Scientist: The target is a Cupin 2 conserved barrel domain-containing protein from Dikarya, or possibly one domain of it: MLINVSEFTSQSTDDQSSDSSIMSFRNEYEEQVRAWGFGRVVTWSDSPNTHYPPHSHAALTTHLIIEGSMTLWYPQEDDNQKQVYGVGSRIDVDAGRVHEVMIGGSGCTMVIGE

The starting design is an 82-residue minibinder: QVYPFAITLLYEKIVDVDGVLKDVRVFNNPNFPGLYAADFATADGIKPYPDPLTLEEIREILASEGITFDANELEEIYGVSI

Backbone model:
Amino acid sequence: MLINVSEFTSQSTDDQSSDSSIMSFRNEYEEQVRAWGFGRVVTWSDSPNTHYPPHSHAALTTHLIIEGSMTLWYPQEDDNQKQVYGVGSRIDVDAGRVHEVMIGGSGCTMVIGE
Amino acid sequence: QVYPFAITLLYEKIVDVDGVLKDVRVFNNPNFPGLYAADFATADGIKPYPDPLTLEEIREILASEGITFDANELEEIYGVSI
């Protein structure tokens, strides 16, 4: 049985209210990405200098950077300039669009939506 | 090449450790099939463990933070990694 993000519910009690004080700062960003229209949302941190070779995804993906930085470019396109993205950046990659990523020297935490 | 989005949230628990809320998550590790990753979020930020971890190492990290899996929680995590 695979549990996707949409099926893995929190184990909060029935008594958890809007006043509970149970907070994670990342929940606010995940709610924002869901409000953008993405159904699968996850917060993920990569180690410094992680390299993702050219690849693509089956669906439109969004990336909201909340800590650190990453460099992203489209190595198979004529306009293949590398772009560095830091905190607050939203990066959308169209379905099937081949891209390459280098994670910054301090790592990168992002909220990913699909 | 297609590199699918493969990060799956397998487990989450919110704990109060001496007045500090910690939001603990466990994931499959997208770079190492059959291994895991974890992180801890507090008001100070996220402390990630993105290195490839076995389920035993996950248990040890969570225990060091005062979090002990019960049998049902272990089965949920283990069953996802089949």
């Amino acid at each position: 049985m695979l549990i996707n993000v949409s099926e893995f519910t929190s184990q909060s009690t029935d008594d958890q209210s809007s006043d509970s004080s149970i907070m994670s700062f990342r929940n606010e960003y995940e709610e924002q990405v869901r409000a953008w229209g993405f159904g699968r949302v996850v917060t993920w941190s990569d180690s410094p200098n992680t390299h993702y070779p050219p690849h693509s995804h089956a669906a439109l993906t969004t990336h909201l950077i909340i800590e650190g930085s990453m460099t992203l470019w489209y190595p198979q396109e004529d306009d293949n300039q590398k772009q560095v993205y830091g905190v607050g950046s939203r990066i959308d990659v169209d379905a099937g669009r081949v891209h390459e990523v280098m994670i910054g020297g301090s790592g990168c935490t992002m909220v990913i939506g699909e | 090449q297609v590199y699918p989005f493969a990060i799956t949230l397998l487990y989450e628990k919110i704990v109060d450790v001496d007045g500090v809320l910690k939001d603990v998550r466990v994931f499959n590790n997208p770079n190492f099939p059959g291994l895991y990753a974890a992180d801890f979020a507090t008001a100070d930020g996220i402390k990630p463990y993105p290195d490839p971890l076995t389920l035993e190492e996950i248990r040890e990290i969570l225990a060091s933070e005062g979090i002990t899996f019960d049998a049902n929680e272990l089965e949920e995590i283990y069953g996802v990694s089949i």

What is the site like?

Colleague: The target's strands present Val42, Trp44 and Tyr52, along with charged Arg40 and Glu114. Phe25, Arg26 and Glu30 are helical, while His55 and His57 lie in a loop. All structures and binding effects here come from computational prediction, not laboratory measurement.

Scientist: The first trial is I7W. Binder Ile7, in a loop, rests against target Val42 and Trp44. What does a bigger side chain do?

Colleague: Predicted affinity is about unchanged, so the start remains the incumbent, our best design so far. The tryptophan keeps only the Trp44 contact, and the binder shifts, losing other contacts with target Trp44 and His57. The bulk seems tolerated without benefit.

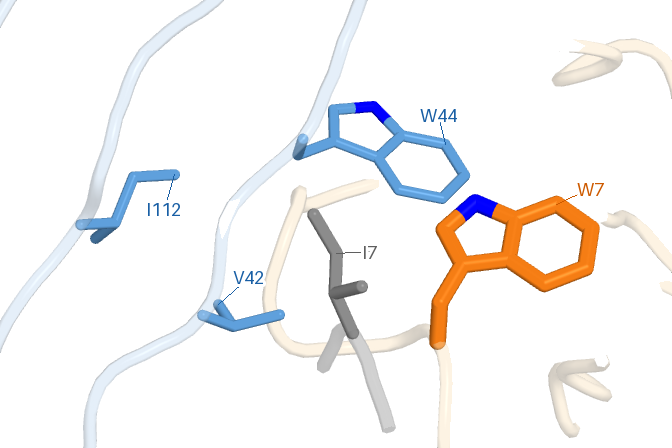
I7W is shown near target Val42, Trp44 and Ile112, with the old side chain gray, the new orange and target residues blue. These views use one predicted model apiece and draw its polar contacts as dashes; the text counts only contacts that most of the models share.

Scientist: What about I7L, I46N and V80M? Besides Ile7, these replace binder Ile46, which meets target Phe25 from strand 4, and helical Val80, which has no consistent partner.

Colleague: Predicted affinity decreases, and the incumbent stays. No reliable binding geometry emerges. Putting polar asparagine beside an aromatic ring may cost hydrophobic contact, but no replacement is isolated.

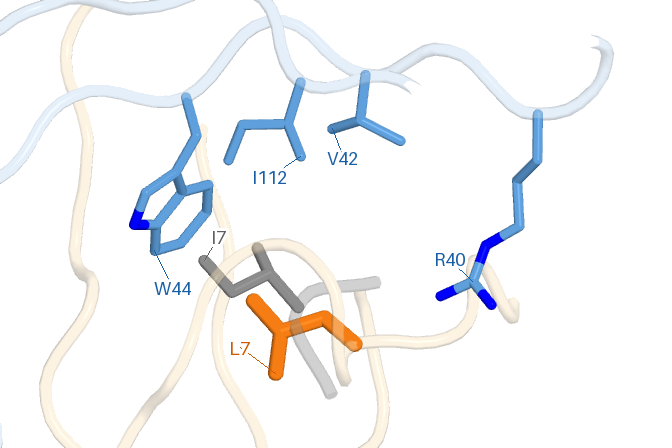
I7L is shown with target Arg40, Val42, Trp44 and Ile112.

Scientist: And F5K, Y11M and V80F? These binder positions, in a loop, strand 1 and helix 2, make no steady contact with the target.

Colleague: The set is predicted to be very harmful and is dropped. The binder's placement becomes uncertain, which the old contacts don't explain. Removing two aromatic residues might disturb its own fold.

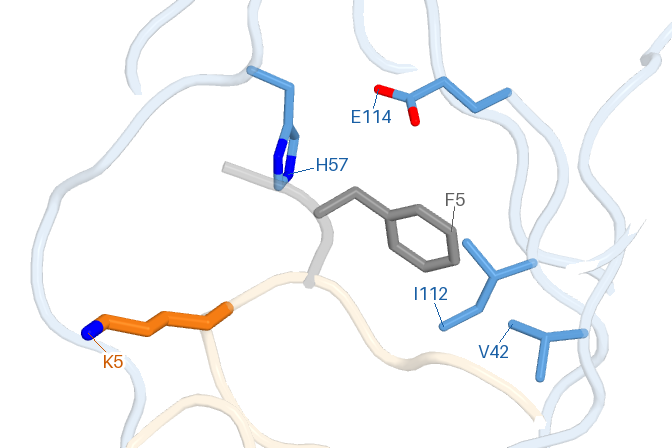
F5K is overlaid on the earlier pose, near target Val42, His57, Ile112 and Glu114.

Scientist: Suppose I7Y comes with G45F. Binder Ile7 lies against target Val42 and Trp44, while Gly45, in the binder's fourth strand, grazes target Phe25.

Colleague: That pair is predicted to destabilize the complex greatly, so the incumbent holds. There is no dependable pose to inspect. A ring may not fit where glycine sat, though the tyrosine could also contribute.

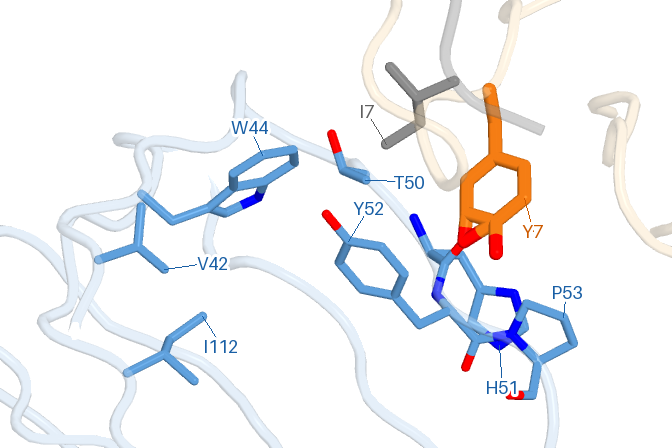
I7Y appears among target residues including Val42, Trp44 and Tyr52.

Scientist: How do I7V, L10Y and E12Y fare? They shorten the same isoleucine and alter binder strand 1, where Leu10 skims target Phe8 and Glu12 has no regular partner.

Colleague: Predicted affinity decreases sharply, and none is kept. The binder cannot be placed with confidence. Two new tyrosines might crowd the strand, but this trial cannot separate the causes.

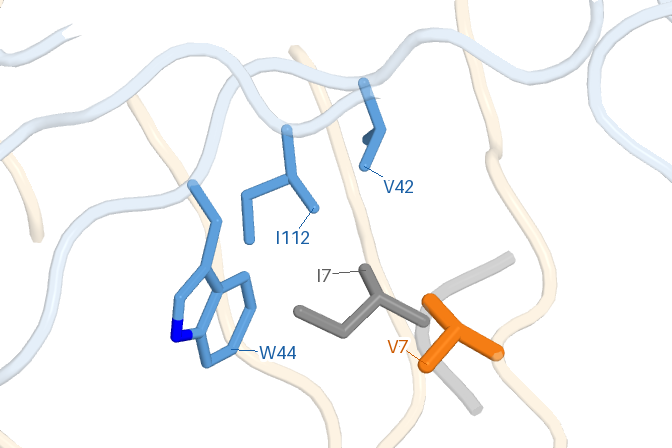
I7V is superimposed on the earlier pose beside target Val42, Trp44 and Ile112.

Scientist: Consider I46L, D51E and I82V. Binder Ile46 contacts target Phe25. In the binder's loops, Asp51 just reaches target Ser47, and Ile82 has no lasting contact.

Colleague: Predicted affinity increases, making this the incumbent. Binder Leu46 lies against both Phe25 and Arg26 of the target, while the other two positions gain nothing. The pose shifts, giving up a backbone hydrogen bond to target His57. Leucine's different branching may suit the helix, although the credit belongs to the set.

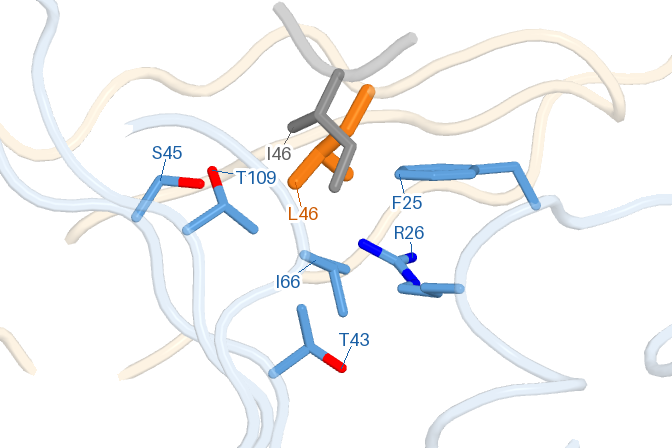
I46L is shown with target residues including Phe25, Arg26 and Thr43.

Scientist: What of A43V with P50W? Both are in binder loops, with Ala43 brushing target Met23, Ser24 and Phe25, and Pro50 resting on target Trp44.

Colleague: They are predicted to be strongly harmful, and the incumbent stands. No trustworthy pose results. Both add bulk near the target, and losing proline may also loosen its loop.

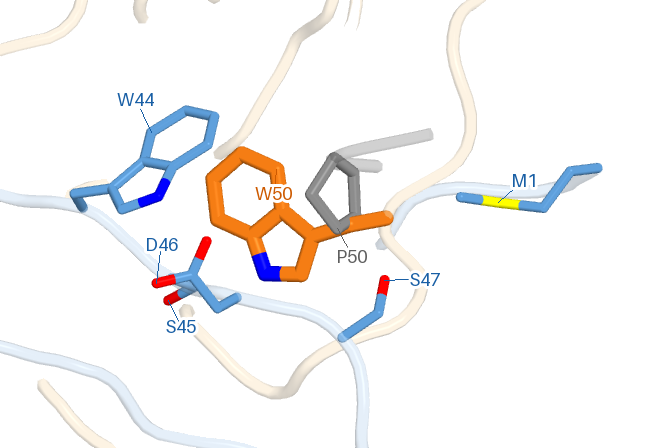
P50W is shown near target Trp44, Ser45, Asp46 and Ser47.

Scientist: Take N31R and D39I. The binder's loop residue Asn31 hydrogen-bonds to target Tyr52, and its Asp39, on strand 3, forms a salt bridge with target Arg26.

Colleague: Predicted affinity decreases steeply, so the pair is discarded. The bound arrangement is uncertain. Isoleucine cannot make that salt bridge, which is a plausible cause, though two things change at once.

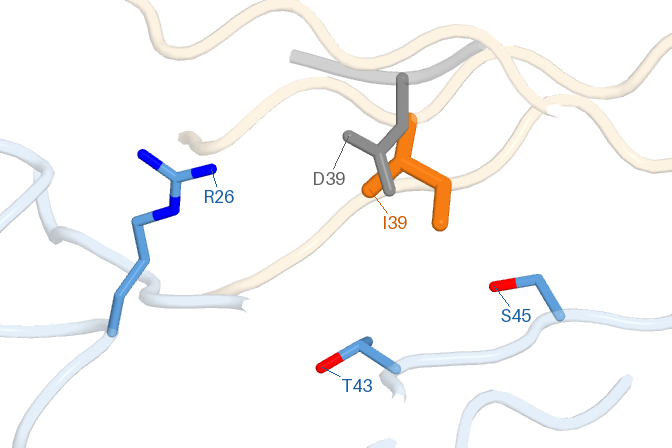
D39I is shown beside target Arg26, Thr43 and Ser45.

Scientist: What happens with A6R and F40I? Binder Ala6, in a loop, lightly touches target Arg40, and binder Phe40, on strand 3, has no steady partner.

Colleague: They are predicted to stabilize the complex greatly, and both enter the incumbent. Binder Arg6 forms a salt bridge with target Glu114 and lies along target Arg40. That bridge probably outweighs repulsion between the arginines, but F40I may contribute too. The pose shifts, bringing binder Pro4 onto target His55 and binder Asn31 against target Tyr52. Binder Tyr3 and Leu46 lose their packing against target Tyr52 and Arg26, respectively.

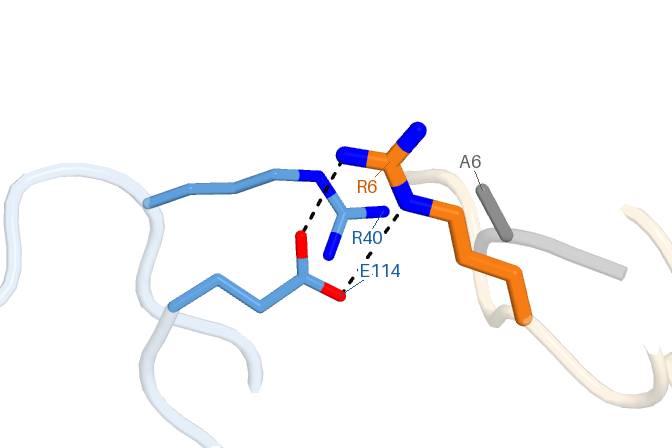
A6R is shown with target Arg40 and Glu114.

Scientist: And N31R alone? Binder Asn31 now both hydrogen-bonds to target Tyr52 and rests against it.

Colleague: Predicted affinity increases, and the replacement is carried forward. Arginine gives up the hydrogen bond but spans target Thr50 and Tyr52, probably thanks to its length. Binder Tyr3 gains contact with target His57 and a hydrogen bond to target Glu114, while binder Thr8 bonds to target Arg40. This points to D39I as the problem in the earlier pair, although the background differs.

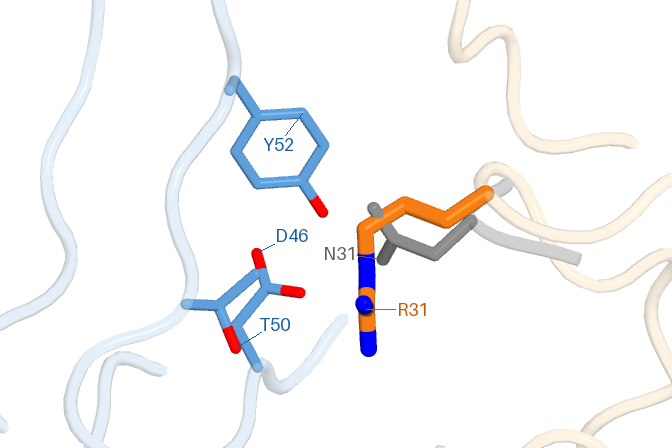
N31R is shown near target Asp46, Thr50 and Tyr52.

Scientist: What does L21Q do? Binder Leu21, on strand 2, has no persistent target contact in the incumbent.

Colleague: It is predicted to be harmless but offers no advantage, so leucine stays. The glutamine reaches target Ile22. A polar side chain meeting a hydrophobic one may simply add little.

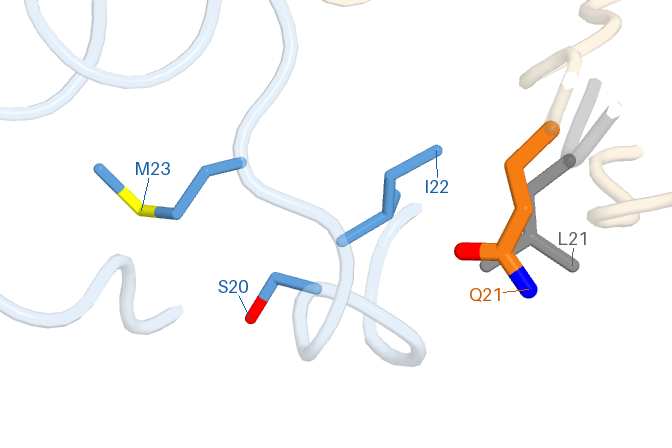
L21Q is shown beside target Ser20, Ile22 and Met23.

Scientist: How about Y3F with A37K? From its loop, binder Tyr3 contacts target His57, Thr61 and Glu114, hydrogen-bonding to the glutamate. Binder Ala37, on strand 3, sits against target Trp44.

Colleague: The pair is predicted to destabilize the complex severely and is not retained. In a shifted pose, binder Phe3 has no stable partner. Binder Lys37 still meets target Trp44 and bonds to the backbone of target Ser45, but binder Glu51 now approaches the similarly charged target Asp46. The missing hydroxyl, the lysine's bulk or both could be responsible.

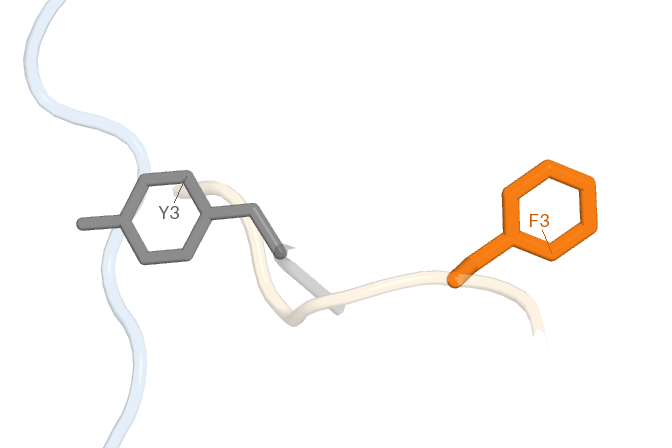
Y3F is shown with the old binder laid onto the new pose and no target residue close enough to draw.

Scientist: What about L46F? Binder Leu46 now makes only glancing contact with target Phe25, Arg26, Thr43, Ser45 and Thr109.

Colleague: Predicted affinity holds roughly level, leaving the incumbent in place. The ring settles against target Arg26 and Thr43, and a shift brings binder Tyr78 to target Arg40 and Val41. Binder Tyr3, Arg6 and Ile7 each give up contact, so gains and losses may cancel.

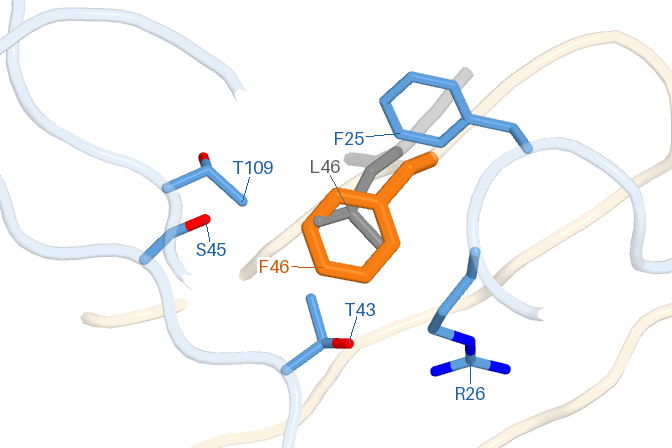
L46F is shown among target Phe25, Arg26, Thr43, Ser45 and Thr109.

Scientist: And L46F together with R25M? Alongside that loosely engaged leucine, this replaces binder Arg25, on strand 2, which lies against target Arg26 and forms a salt bridge with target Glu30.

Colleague: Predicted affinity decreases greatly, and neither is adopted. The binder moves, and neither new residue holds a target contact. Since L46F alone is about neutral, R25M is the likely cause. The arginine's salt bridge and packing seem worth the nearby positive charge.

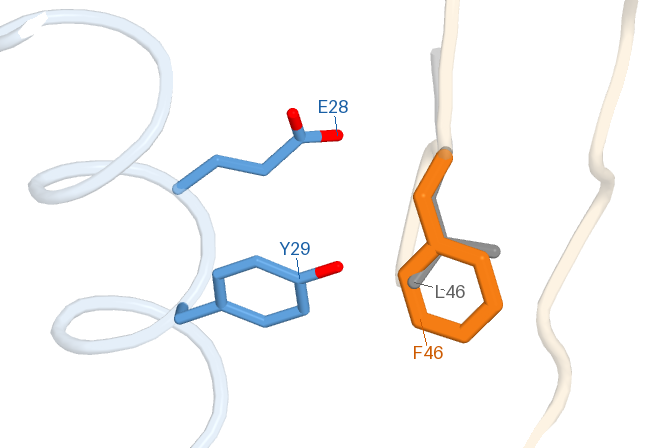
L46F is shown near target Glu28 and Tyr29, with the old binder overlaid on the new pose.

Scientist: Consider F27L and T42S. On binder strand 2, Phe27 presses against target Val42 and Trp44. On binder strand 3, Thr42 skims target Met23, Ser24 and Phe25.

Colleague: Together they are predicted to be very harmful, so the incumbent remains. The leucine keeps target Trp44 but loses Val42, and the serine only grazes target Ile22. As the pose shifts, binder Asn29 gains contacts while binder Tyr3 and Pro4 lose some. A broad ring may be needed to cover this patch, though T42S is not excluded.

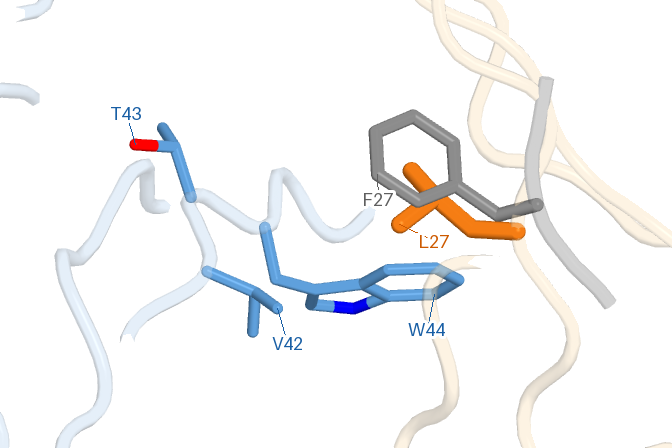
F27L is shown with target Val42, Thr43 and Trp44.

Scientist: What follows from I7V and D39E? Binder Ile7 touches target Val42 and Trp44 and has a backbone hydrogen bond to target Arg40. Binder Asp39 pairs with target Arg26.

Colleague: Predicted affinity is essentially the same, and the incumbent is kept. Both new residues preserve those interactions, presumably because their chemistry is conserved. Around target Arg26, binder Glu12 adds a salt bridge, while binder Asp23 loses its backbone hydrogen bond and binder Ala41 its packing.

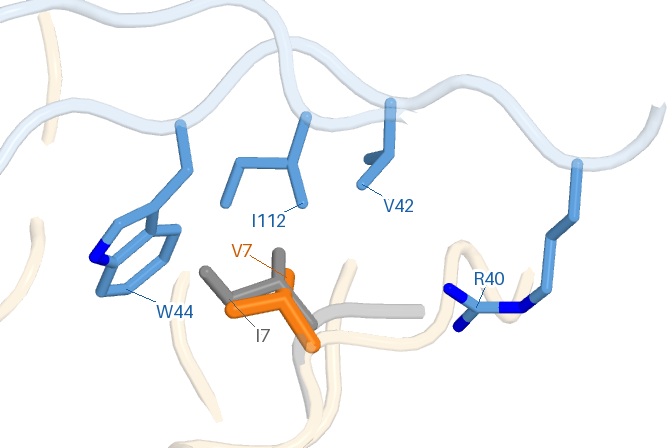
I7V is shown near target Arg40, Val42, Trp44 and Ile112.

Scientist: And P4S, F27L and D39A? Binder Pro4 rests on target His55, binder Phe27 covers target Val42 and Trp44, and binder Asp39 bridges to target Arg26.

Colleague: They are predicted to destabilize the complex strongly and are left out. In the altered pose, the serine only brushes target Ser56 and His57, the leucine scarcely reaches target Val42 and Thr43, and the alanine has no steady partner. Losing the ring and the acid echoes earlier setbacks, but the blame cannot be divided.

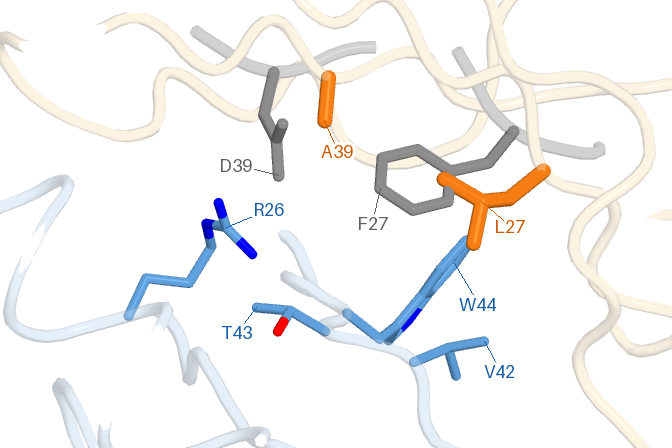
F27L and D39A are shown with target Arg26, Val42, Thr43 and Trp44.

Scientist: Which design ranks best overall?

Colleague: The one carrying A6R, N31R, F40I, I46L, D51E and I82V. Its predicted affinity is far above the start's, and its interface is modelled with confidence.

Its sequence is: QVYPFRITLLYEKIVDVDGVLKDVRVFNNPRFPGLYAADIATADGLKPYPEPLTLEEIREILASEGITFDANELEEIYGVSV

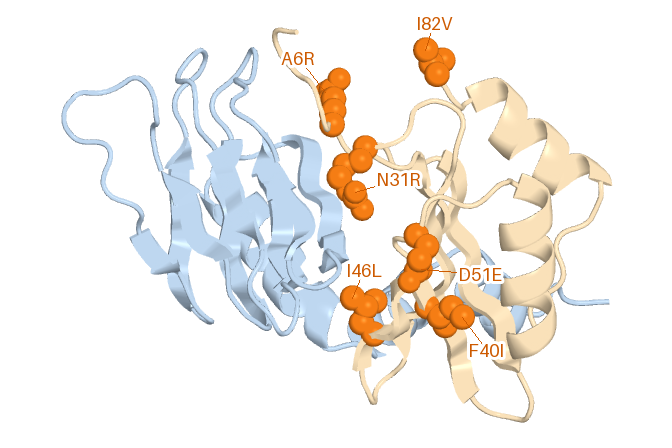
The whole final complex shows the target in pale blue, the binder in pale orange and the side chains that differ from the start as orange spheres.

Scientist: So what does this target want from a binder?

Colleague: The predictions favor hydrophobic cover over target Val42 and Trp44. Binder Phe27 and Ile7 reach both, and binder Pro30, Ala37 and Pro50 add to the packing on the tryptophan. Position 27 appears to prefer an aromatic ring, whereas position 7 tolerates hydrophobic residues of different sizes.

They also favor complementary charges. Target Arg26 pairs with acids at binder positions 23 and 39, and either aspartate or glutamate seems to serve at 39. Arginines at binder positions 25 and 6 pair with target Glu30 and Glu114, respectively, even with target arginines nearby. Binder Tyr3 adds a hydrogen bond to target Glu114, and binder Pro4 and Phe5 lie against target His55. Arginine at binder position 31, across target Thr50 and Tyr52, is the only replacement predicted to be helpful on its own.

The predictions argue against removing those salt bridges, replacing binder Tyr3, Phe5 or Phe27, or adding bulk at binder positions 37, 43, 45 and 50. These warnings come from combined replacements, so each remains an inference about its individual position.